Q: What is the target, and where does the binder sit?

A: It is a DUF3576 domain-containing protein from Gammaproteobacteria, or possibly one domain of it. The site is a stretch of strands with aromatic and aliphatic side chains, bordered by loops rich in charged residues. All structures and outcomes here are a structural model's predictions, plausible but untested by experiment.

Q: Here is the target's sequence: MNMIPSRLISSLLGSMLLLVLSGCGNEQAVILGPQYWEDLGFKVETRPSPPRVGMNEFIVIASRDEYKPGVGLVVMLRVNKNDKWRQAIQDGFTGVYRRAVRVDDPATQFLYVHVRRSKDEKDETVLVFPLNQKPATSS

And here is the starting minibinder, 67 residues long: QSEEERQMSIYKRNAGRMSPREKQSAYQSLAFAMLDAGASITEEQFRRLLQASDEEMERLMEELLNQ

Backbone model:
């Protein structure tokens, strides 16, 4: 138990690495939206952020009352007109729907988000987000 | 059917019961889809779309589609 300070150094370095990763998460991520439909609000995060040419992961966050998960949705994504709609898959019952989609030109293109209730195919909307939306201010 | 026609159809079905923030999102989404389709939307037309009544929105969107 009387090991040299290397055990303490390792714990401090581990904690500092976690803090650095949290600090990197504070960089200006692009958050698309919000947009609203019925009782739901929609925000979209991207990976990479901001969006770039090539494959981008779109993370669609559906919520009710700002915190309740927007579950029970079928979420389909598209950017390029010639591409098929891609289903975004919910992470458990979190209201978070993810899918990687190709982007040809983030300066001019839009993300199309088709949403419907899984229990009612007529209860649907399409929300459209410009990919060149400026990042939220850090302040 | 085009994406713009699909969005217009969804809007017409729901417009009578939309809240103000839903309408703003729907109008913005329609305007973005029209821009993506190559419509020449002036800044004034864009403002009119965001503030339009249901009937005016339909006329403006048909006008833009028929350019």
């Amino acid at each position: 138990m009387n090991m040299i300070p290397s055990r303490l150094i390792s714990s401090l370095l581990g904690s500092m690495l976690l803090l650095v990763l949290s600090g990197c998460g504070n960089e200006q991520a692009v958050i698309l939206g919000p947009q609203y439909w019925e009782d739901l609000g929609f925000k979209v995060e991207t990976r990479p952020s901001p969006p770039r040419v090539g494959m981008n992961e779109f993370i669609v966050i559906a919520s009710r009352d700002e915190y309740k998960p927007g579950v029970g949705l079928v979420v389909m994504l598209r950017v390029n007109k010639n591409d098929k709609w891609r289903q975004a898959i919910q992470d458990g019952f979190t209201g978070v729907y993810r899918r990687a989609v190709r982007v040809d030109d983030p300066a001019t293109q839009f993300l199309y988000v088709h949403v419907r209730r899984s229990k009612d195919e007529k209860d649907e909307t399409v929300l459209v987000f410009p990919l060149n939306q400026k990042p939220a201010t850090s302040s | 059917q085009s994406e713009e026609e699909r969005q217009m159809s969804i809007y017409k079905r729901n417009a009578g019961r939309m809240s103000p923030r839903e309408k703003q999102s729907a109008y913005q989404s329609l305007a973005f889809a029209m821009l993506d389709a190559g419509a020449s939307i002036t800044e004034e037309q864009f403002r009119r779309l965001l503030q339009a009544s249901d009937e005016e929105m339909e006329r403006l969107m048909e006008e833009l589609l028929n350019q």

How do they meet?

A: The binder's first helix lies near target Glu124 and Val126, while its second runs from Tyr36 and Trp37 across to Phe110 and Tyr112. Each step alters the template, meaning the best design so far.

Q: Do Arg21 to Glu and Phe32 to Val in the binder leave binding intact?

A: No, they severely impair predicted binding. In the template's second helix, Arg21 rests on target Tyr36, and Phe32 on Phe110, Val128 and Pro130. The variant has no reliable placement. Reversing a charge or shrinking a hydrophobic side chain could each be responsible.

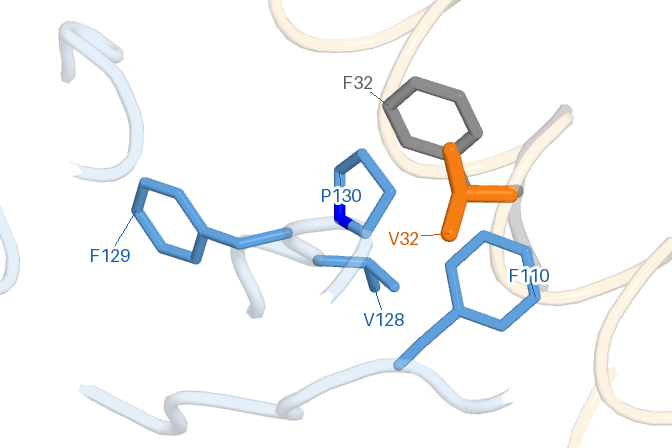
Phe32 to Val, overlaid on the template's pose, with the old side chain gray, the new one orange, and target Phe110, Val128 and Pro130 blue. Only one of the repeated predictions is pictured each time, with dashes for its possible hydrogen bonds; the description keeps to bonds found in a majority of the models.

Q: Which direction does affinity move with Arg13 to Gln and Phe32 to Trp?

A: Sharply downward, in the prediction. First-helix Arg13 hydrogen-bonds to the backbone of target Lys122 and forms a salt bridge with Glu124. The variant docks differently, with Gln13 grazing target Thr108 and Trp32 lying against Gly33, Pro34 and Tyr36. The lost charge, the larger ring or both may cause the move.

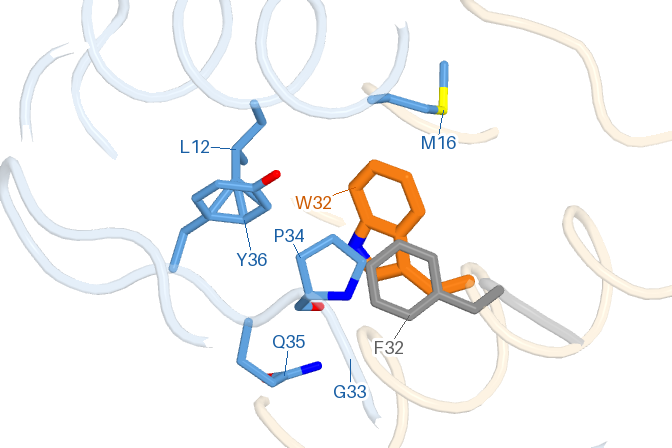
Phe32 to Trp near target Gly33, Pro34 and Tyr36, with the old binder overlaid on the new pose.

Q: Any binding penalty from Glu3 to Arg and Arg21 to Lys?

A: Yes, a large predicted penalty. Glu3, early in the first helix, touches target Tyr112, and Arg21 touches Tyr36. With both replaced, the binder's position is uncertain. Lysine keeps the charge but lacks arginine's flat end group, though the charge reversal at position 3 could matter just as much.

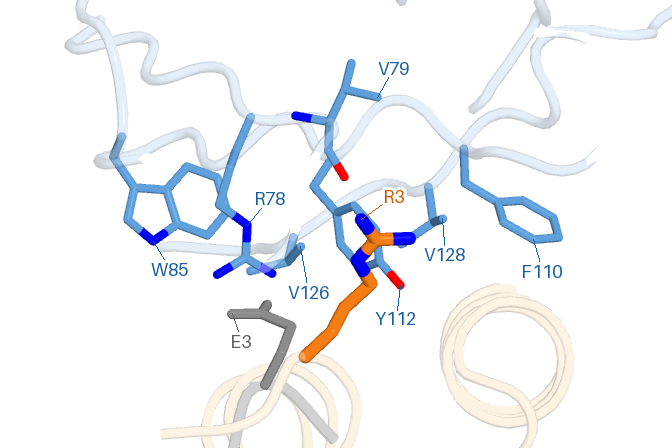
Glu3 to Arg, overlaid on the template's pose near target Arg78, Trp85 and Tyr112.

Q: Does Ser29 to Ile preserve binding?

A: No, modelled binding is far weaker. Ser29, in the second helix, sits against target Leu127 and Val128, hydrogen-bonding to Gln35 and the Val128 backbone. No dependable complex emerges with isoleucine, which has no hydroxyl and is probably too bulky for so close an approach.

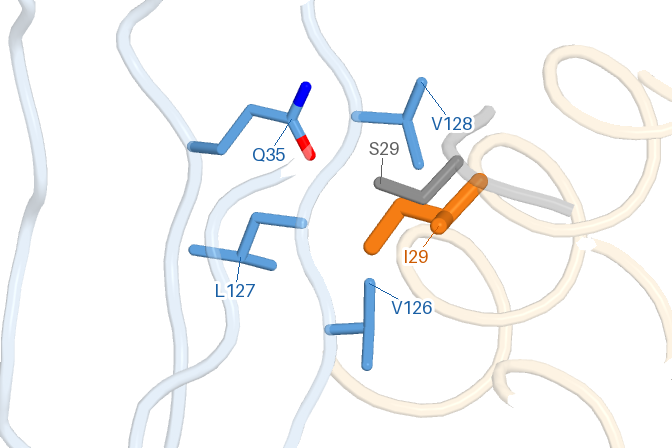
Ser29 to Ile, overlaid on the template's pose beside target Gln35, Leu127 and Val128.

Q: Which way does affinity go with Ile10 to Thr?

A: Downward, as computed. First-helix Ile10 leans on target Glu124, which the smaller threonine hardly reaches. Binder Gln7 gains a hydrogen bond to the target's Val126 backbone, but Arg13 loses its salt bridge to Glu124, and Glu22 its packing against target Glu38. Isoleucine may hold Glu124 in position for that bridge.

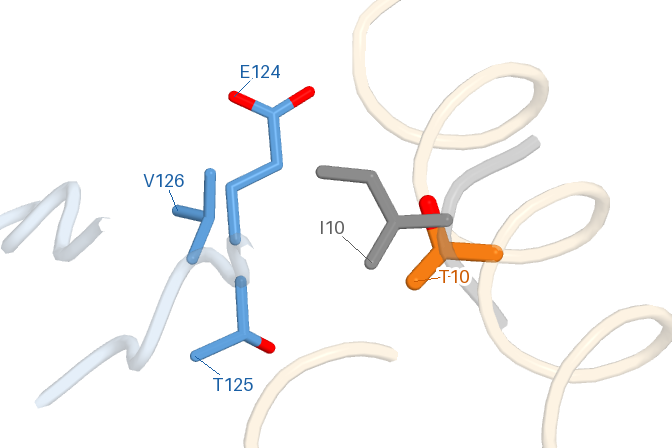
Ile10 to Thr beside target Glu124, Thr125 and Val126.

Q: Is there a cost to Arg6 to Gln with Ile10 to Val?

A: Yes, predicted binding weakens. First-helix Arg6 hydrogen-bonds to target His114 and pairs with Glu124, whereas Gln6 makes no lasting contact. Val10 only brushes Glu124, and the Arg13 bridge and the Glu22 packing on target Glu38 vanish again. Both substitutions plausibly loosen the hold on Glu124.

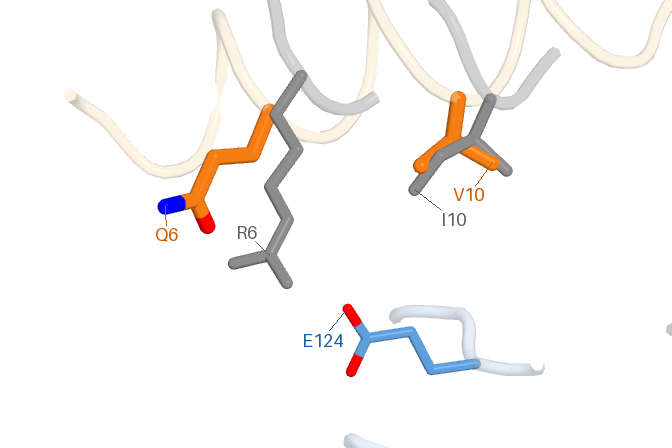
Arg6 to Gln and Ile10 to Val near target Glu124, with the old binder overlaid on the new pose.

Q: Does binding stay intact with Ser29 to Glu and Asp36 to Phe?

A: No, it is expected to suffer badly. Second-helix Asp36 lies against target Phe110 and Tyr112, hydrogen-bonding to Tyr112 and, through its own backbone, to Lys81. The variant cannot be placed with confidence. Glutamate may crowd the space around position 29, and phenylalanine cannot supply aspartate's side-chain hydrogen bond.

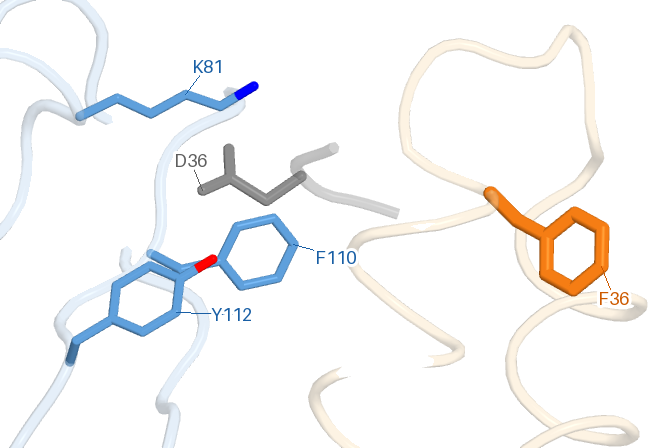
Asp36 to Phe, overlaid on the template's pose near target Lys81, Phe110 and Tyr112.

Q: Where does affinity move with Glu44 to Asp?

A: Nowhere much; predicted affinity stays put. Position 44 is in the third helix, where neither acid keeps any contact with the target. The starting design remains the template.

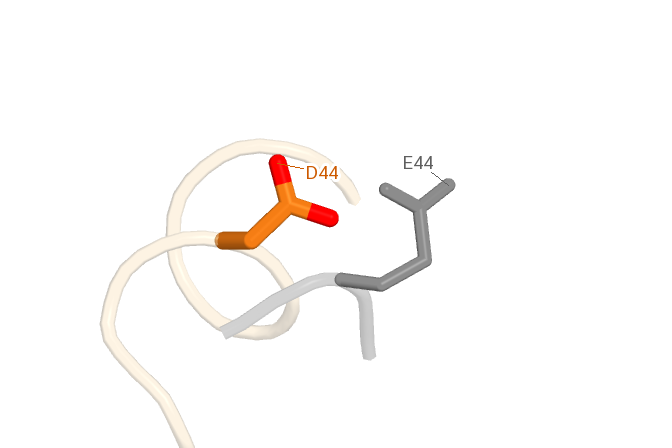
Glu44 to Asp, with no target residue near enough to draw.

Q: Any penalty from Arg21 to Tyr?

A: Yes, a heavy one in the model. Arginine lies against target Tyr36, while tyrosine leaves the docking unresolved. This substitution stands alone, so position 21 itself matters. A flat, positively charged group may suit that aromatic ring, which also fits the paired steps with glutamate and lysine.

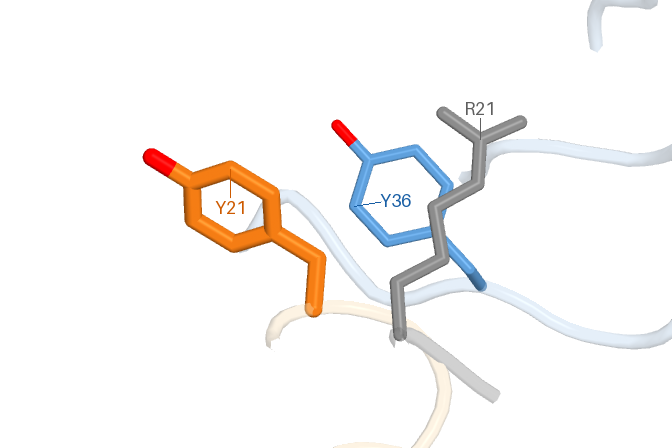
Arg21 to Tyr beside target Tyr36.

Q: Does Asp36 to Leu leave binding intact?

A: No, computed binding is greatly impaired, and no trustworthy pose remains. Leucine is roughly aspartate's shape but cannot hydrogen-bond to target Tyr112, suggesting that this spot needs the polar group as well as the packing.

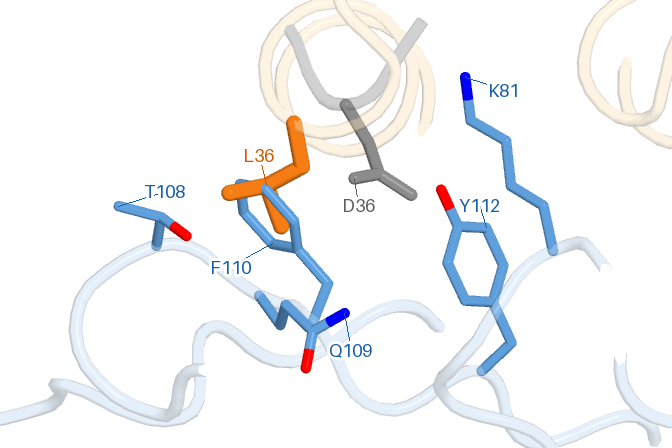
Asp36 to Leu, overlaid on the template's pose near target Lys81, Phe110 and Tyr112.

Q: Which direction does affinity take with Glu22 to Leu and Ser25 to Tyr?

A: Steeply downward, by prediction. In the second helix, Glu22 contacts target Trp37 and Glu38, and Ser25 contacts Gln35 and Tyr36. They hydrogen-bond to the backbones of Glu38 and Tyr36, respectively. The variant finds no clear position, perhaps because leucine lacks a polar group or tyrosine needs too much room.

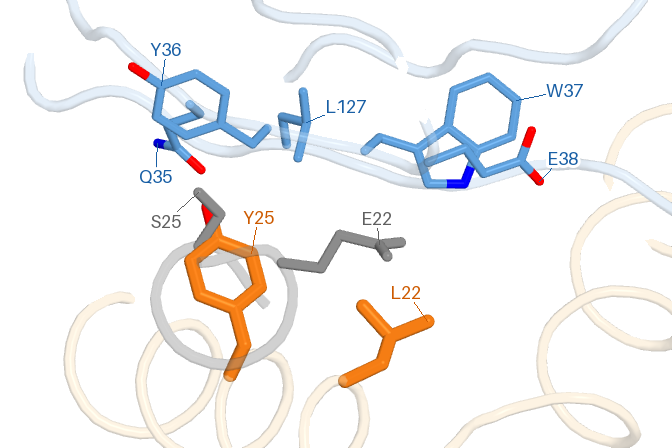
Glu22 to Leu and Ser25 to Tyr, overlaid on the template's pose along target Gln35 to Glu38.

Q: Any binding cost from Ile10 to His and Ser25 to Trp?

A: Yes, a large one is expected. The template's contacts with target Glu124, Gln35 and Tyr36 give way to an uncertain arrangement. Tryptophan seems too big for serine's place, but its effect cannot be separated from histidine's.

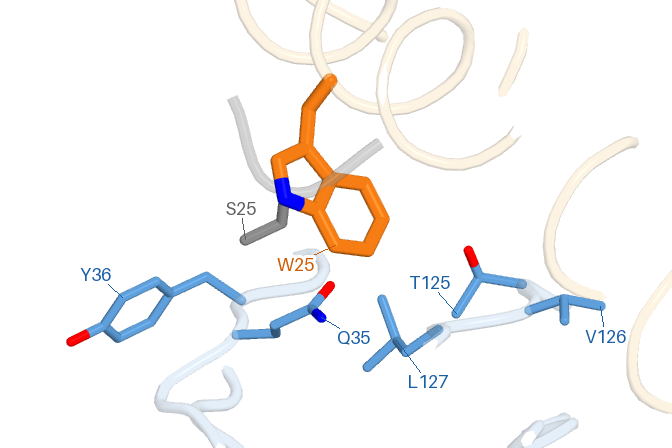
Ser25 to Trp, overlaid on the template's pose near target Gln35, Tyr36 and Leu127.

Q: Do Ser25 to Tyr and Ser29 to Ile preserve binding?

A: No, predicted binding falls drastically. Both serines hydrogen-bond to the target's backbone, at Tyr36 and Val128, and their larger replacements yield no convincing complex. Ile29 is already very damaging alone, so this says little about Tyr25. The template is still the starting design.

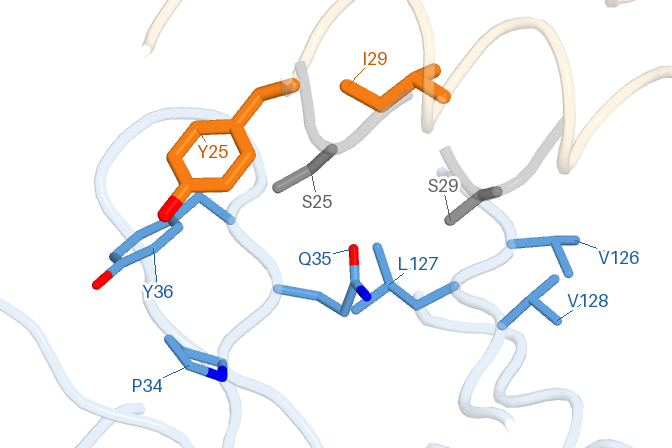
Ser25 to Tyr and Ser29 to Ile near target Gln35, Tyr36, Leu127 and Val128.

Q: Which way does affinity move with Gln7 to Met and Glu22 to Thr?

A: Upward, in the model, and this becomes the template. First-helix Gln7 touches target Val126, and the more hydrophobic methionine reaches Val128 too. Thr22 gives up packing on target Glu38 but keeps the hydrogen bond to its backbone and the Trp37 contact. Binder Asn14 gains a hydrogen bond to the target's Glu124 backbone, and binder Arg17 a salt bridge with Asp123. Either substitution could account for the gain.

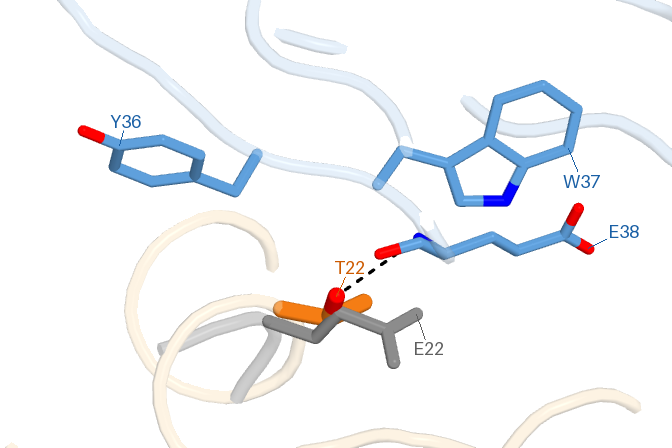
Glu22 to Thr beside target Tyr36, Trp37 and Glu38.

Q: Any penalty from Ile10 to Tyr?

A: Yes, modelled binding weakens. Tyrosine still touches target Glu124, adds Thr125, and hydrogen-bonds to Trp37 and the Glu124 backbone. However, binder Arg13 and Asn14 lose their bonds to Glu124, and Met7 leaves target Val128. The ring's new contacts apparently cost its neighbours too much, so Ile10 stays.

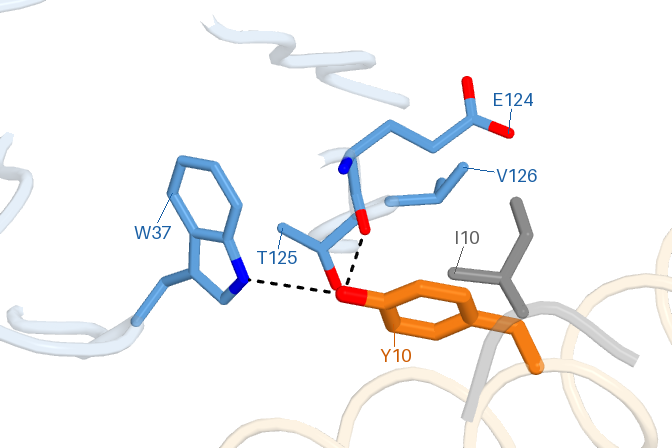
Ile10 to Tyr near target Trp37, Glu124 and Thr125.

Q: Does Leu35 to Lys leave binding intact?

A: Yes, and it greatly improves predicted binding, so it joins the template. Second-helix Leu35 scarcely meets target Phe110, whereas lysine settles against it, perhaps helped by its longer reach. Binder Arg21 gains a salt bridge with target Glu66, and binder Ser25 takes over from Ser29 in hydrogen-bonding to Gln35. Asp36 loses its packing on target Tyr112. The benefit may thus be spread along the helix.

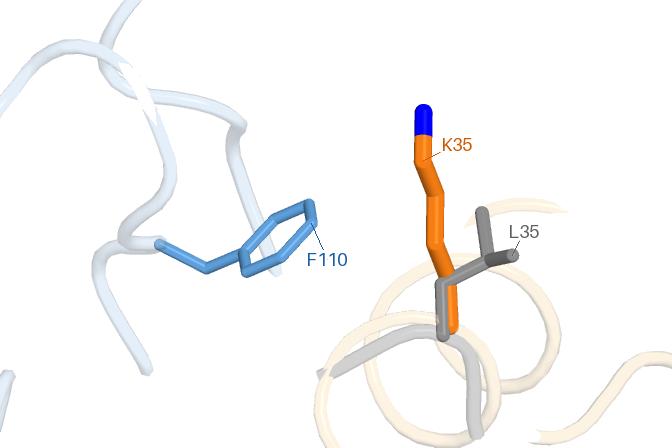
Leu35 to Lys beside target Phe110.

Q: Which direction does affinity move with Asp36 to Glu?

A: Essentially nowhere, as predicted. Glutamate keeps aspartate's contact with target Phe110 and its hydrogen bond to Tyr112, although binder Lys35 loses its packing on Phe110. Either acid appears to serve, and the template keeps Asp36.

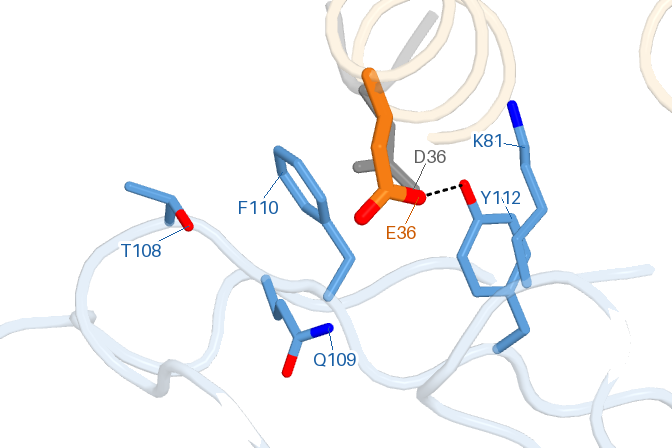
Asp36 to Glu near target Lys81, Phe110 and Tyr112.

Q: Which design comes out best overall?

A: The one carrying Gln7 to Met, Glu22 to Thr and Leu35 to Lys, which has a confidently modelled interface and is predicted to bind far better than the start: QSEEERMMSIYKRNAGRMSPRTKQSAYQSLAFAMKDAGASITEEQFRRLLQASDEEMERLMEELLNQ

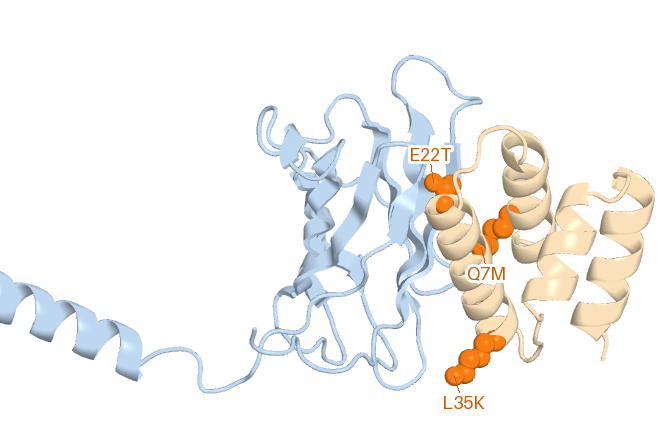
The whole final complex, with the target pale blue, the binder pale orange and the side chains that differ from the start as orange spheres.

Q: What does this target want from a binder?

A: On the first helix, the predictions favor Ile10 against target Glu124, flanked by Arg13; the smaller and aromatic replacements tried at 10 all fare worse. On the second, they favor Arg21 against target Tyr36, a small serine at 29, Lys35 on target Phe110, and an acid at 36 to hydrogen-bond with Tyr112.

Paired steps give less direct support to hydrophobic Met7 and Phe32, and to compact, polar Thr22 and Ser25. The predictions argue against bulk at 29 and probably 25, a nonpolar side chain at 36, and new contacts that come at the expense of the bonds around target Glu124.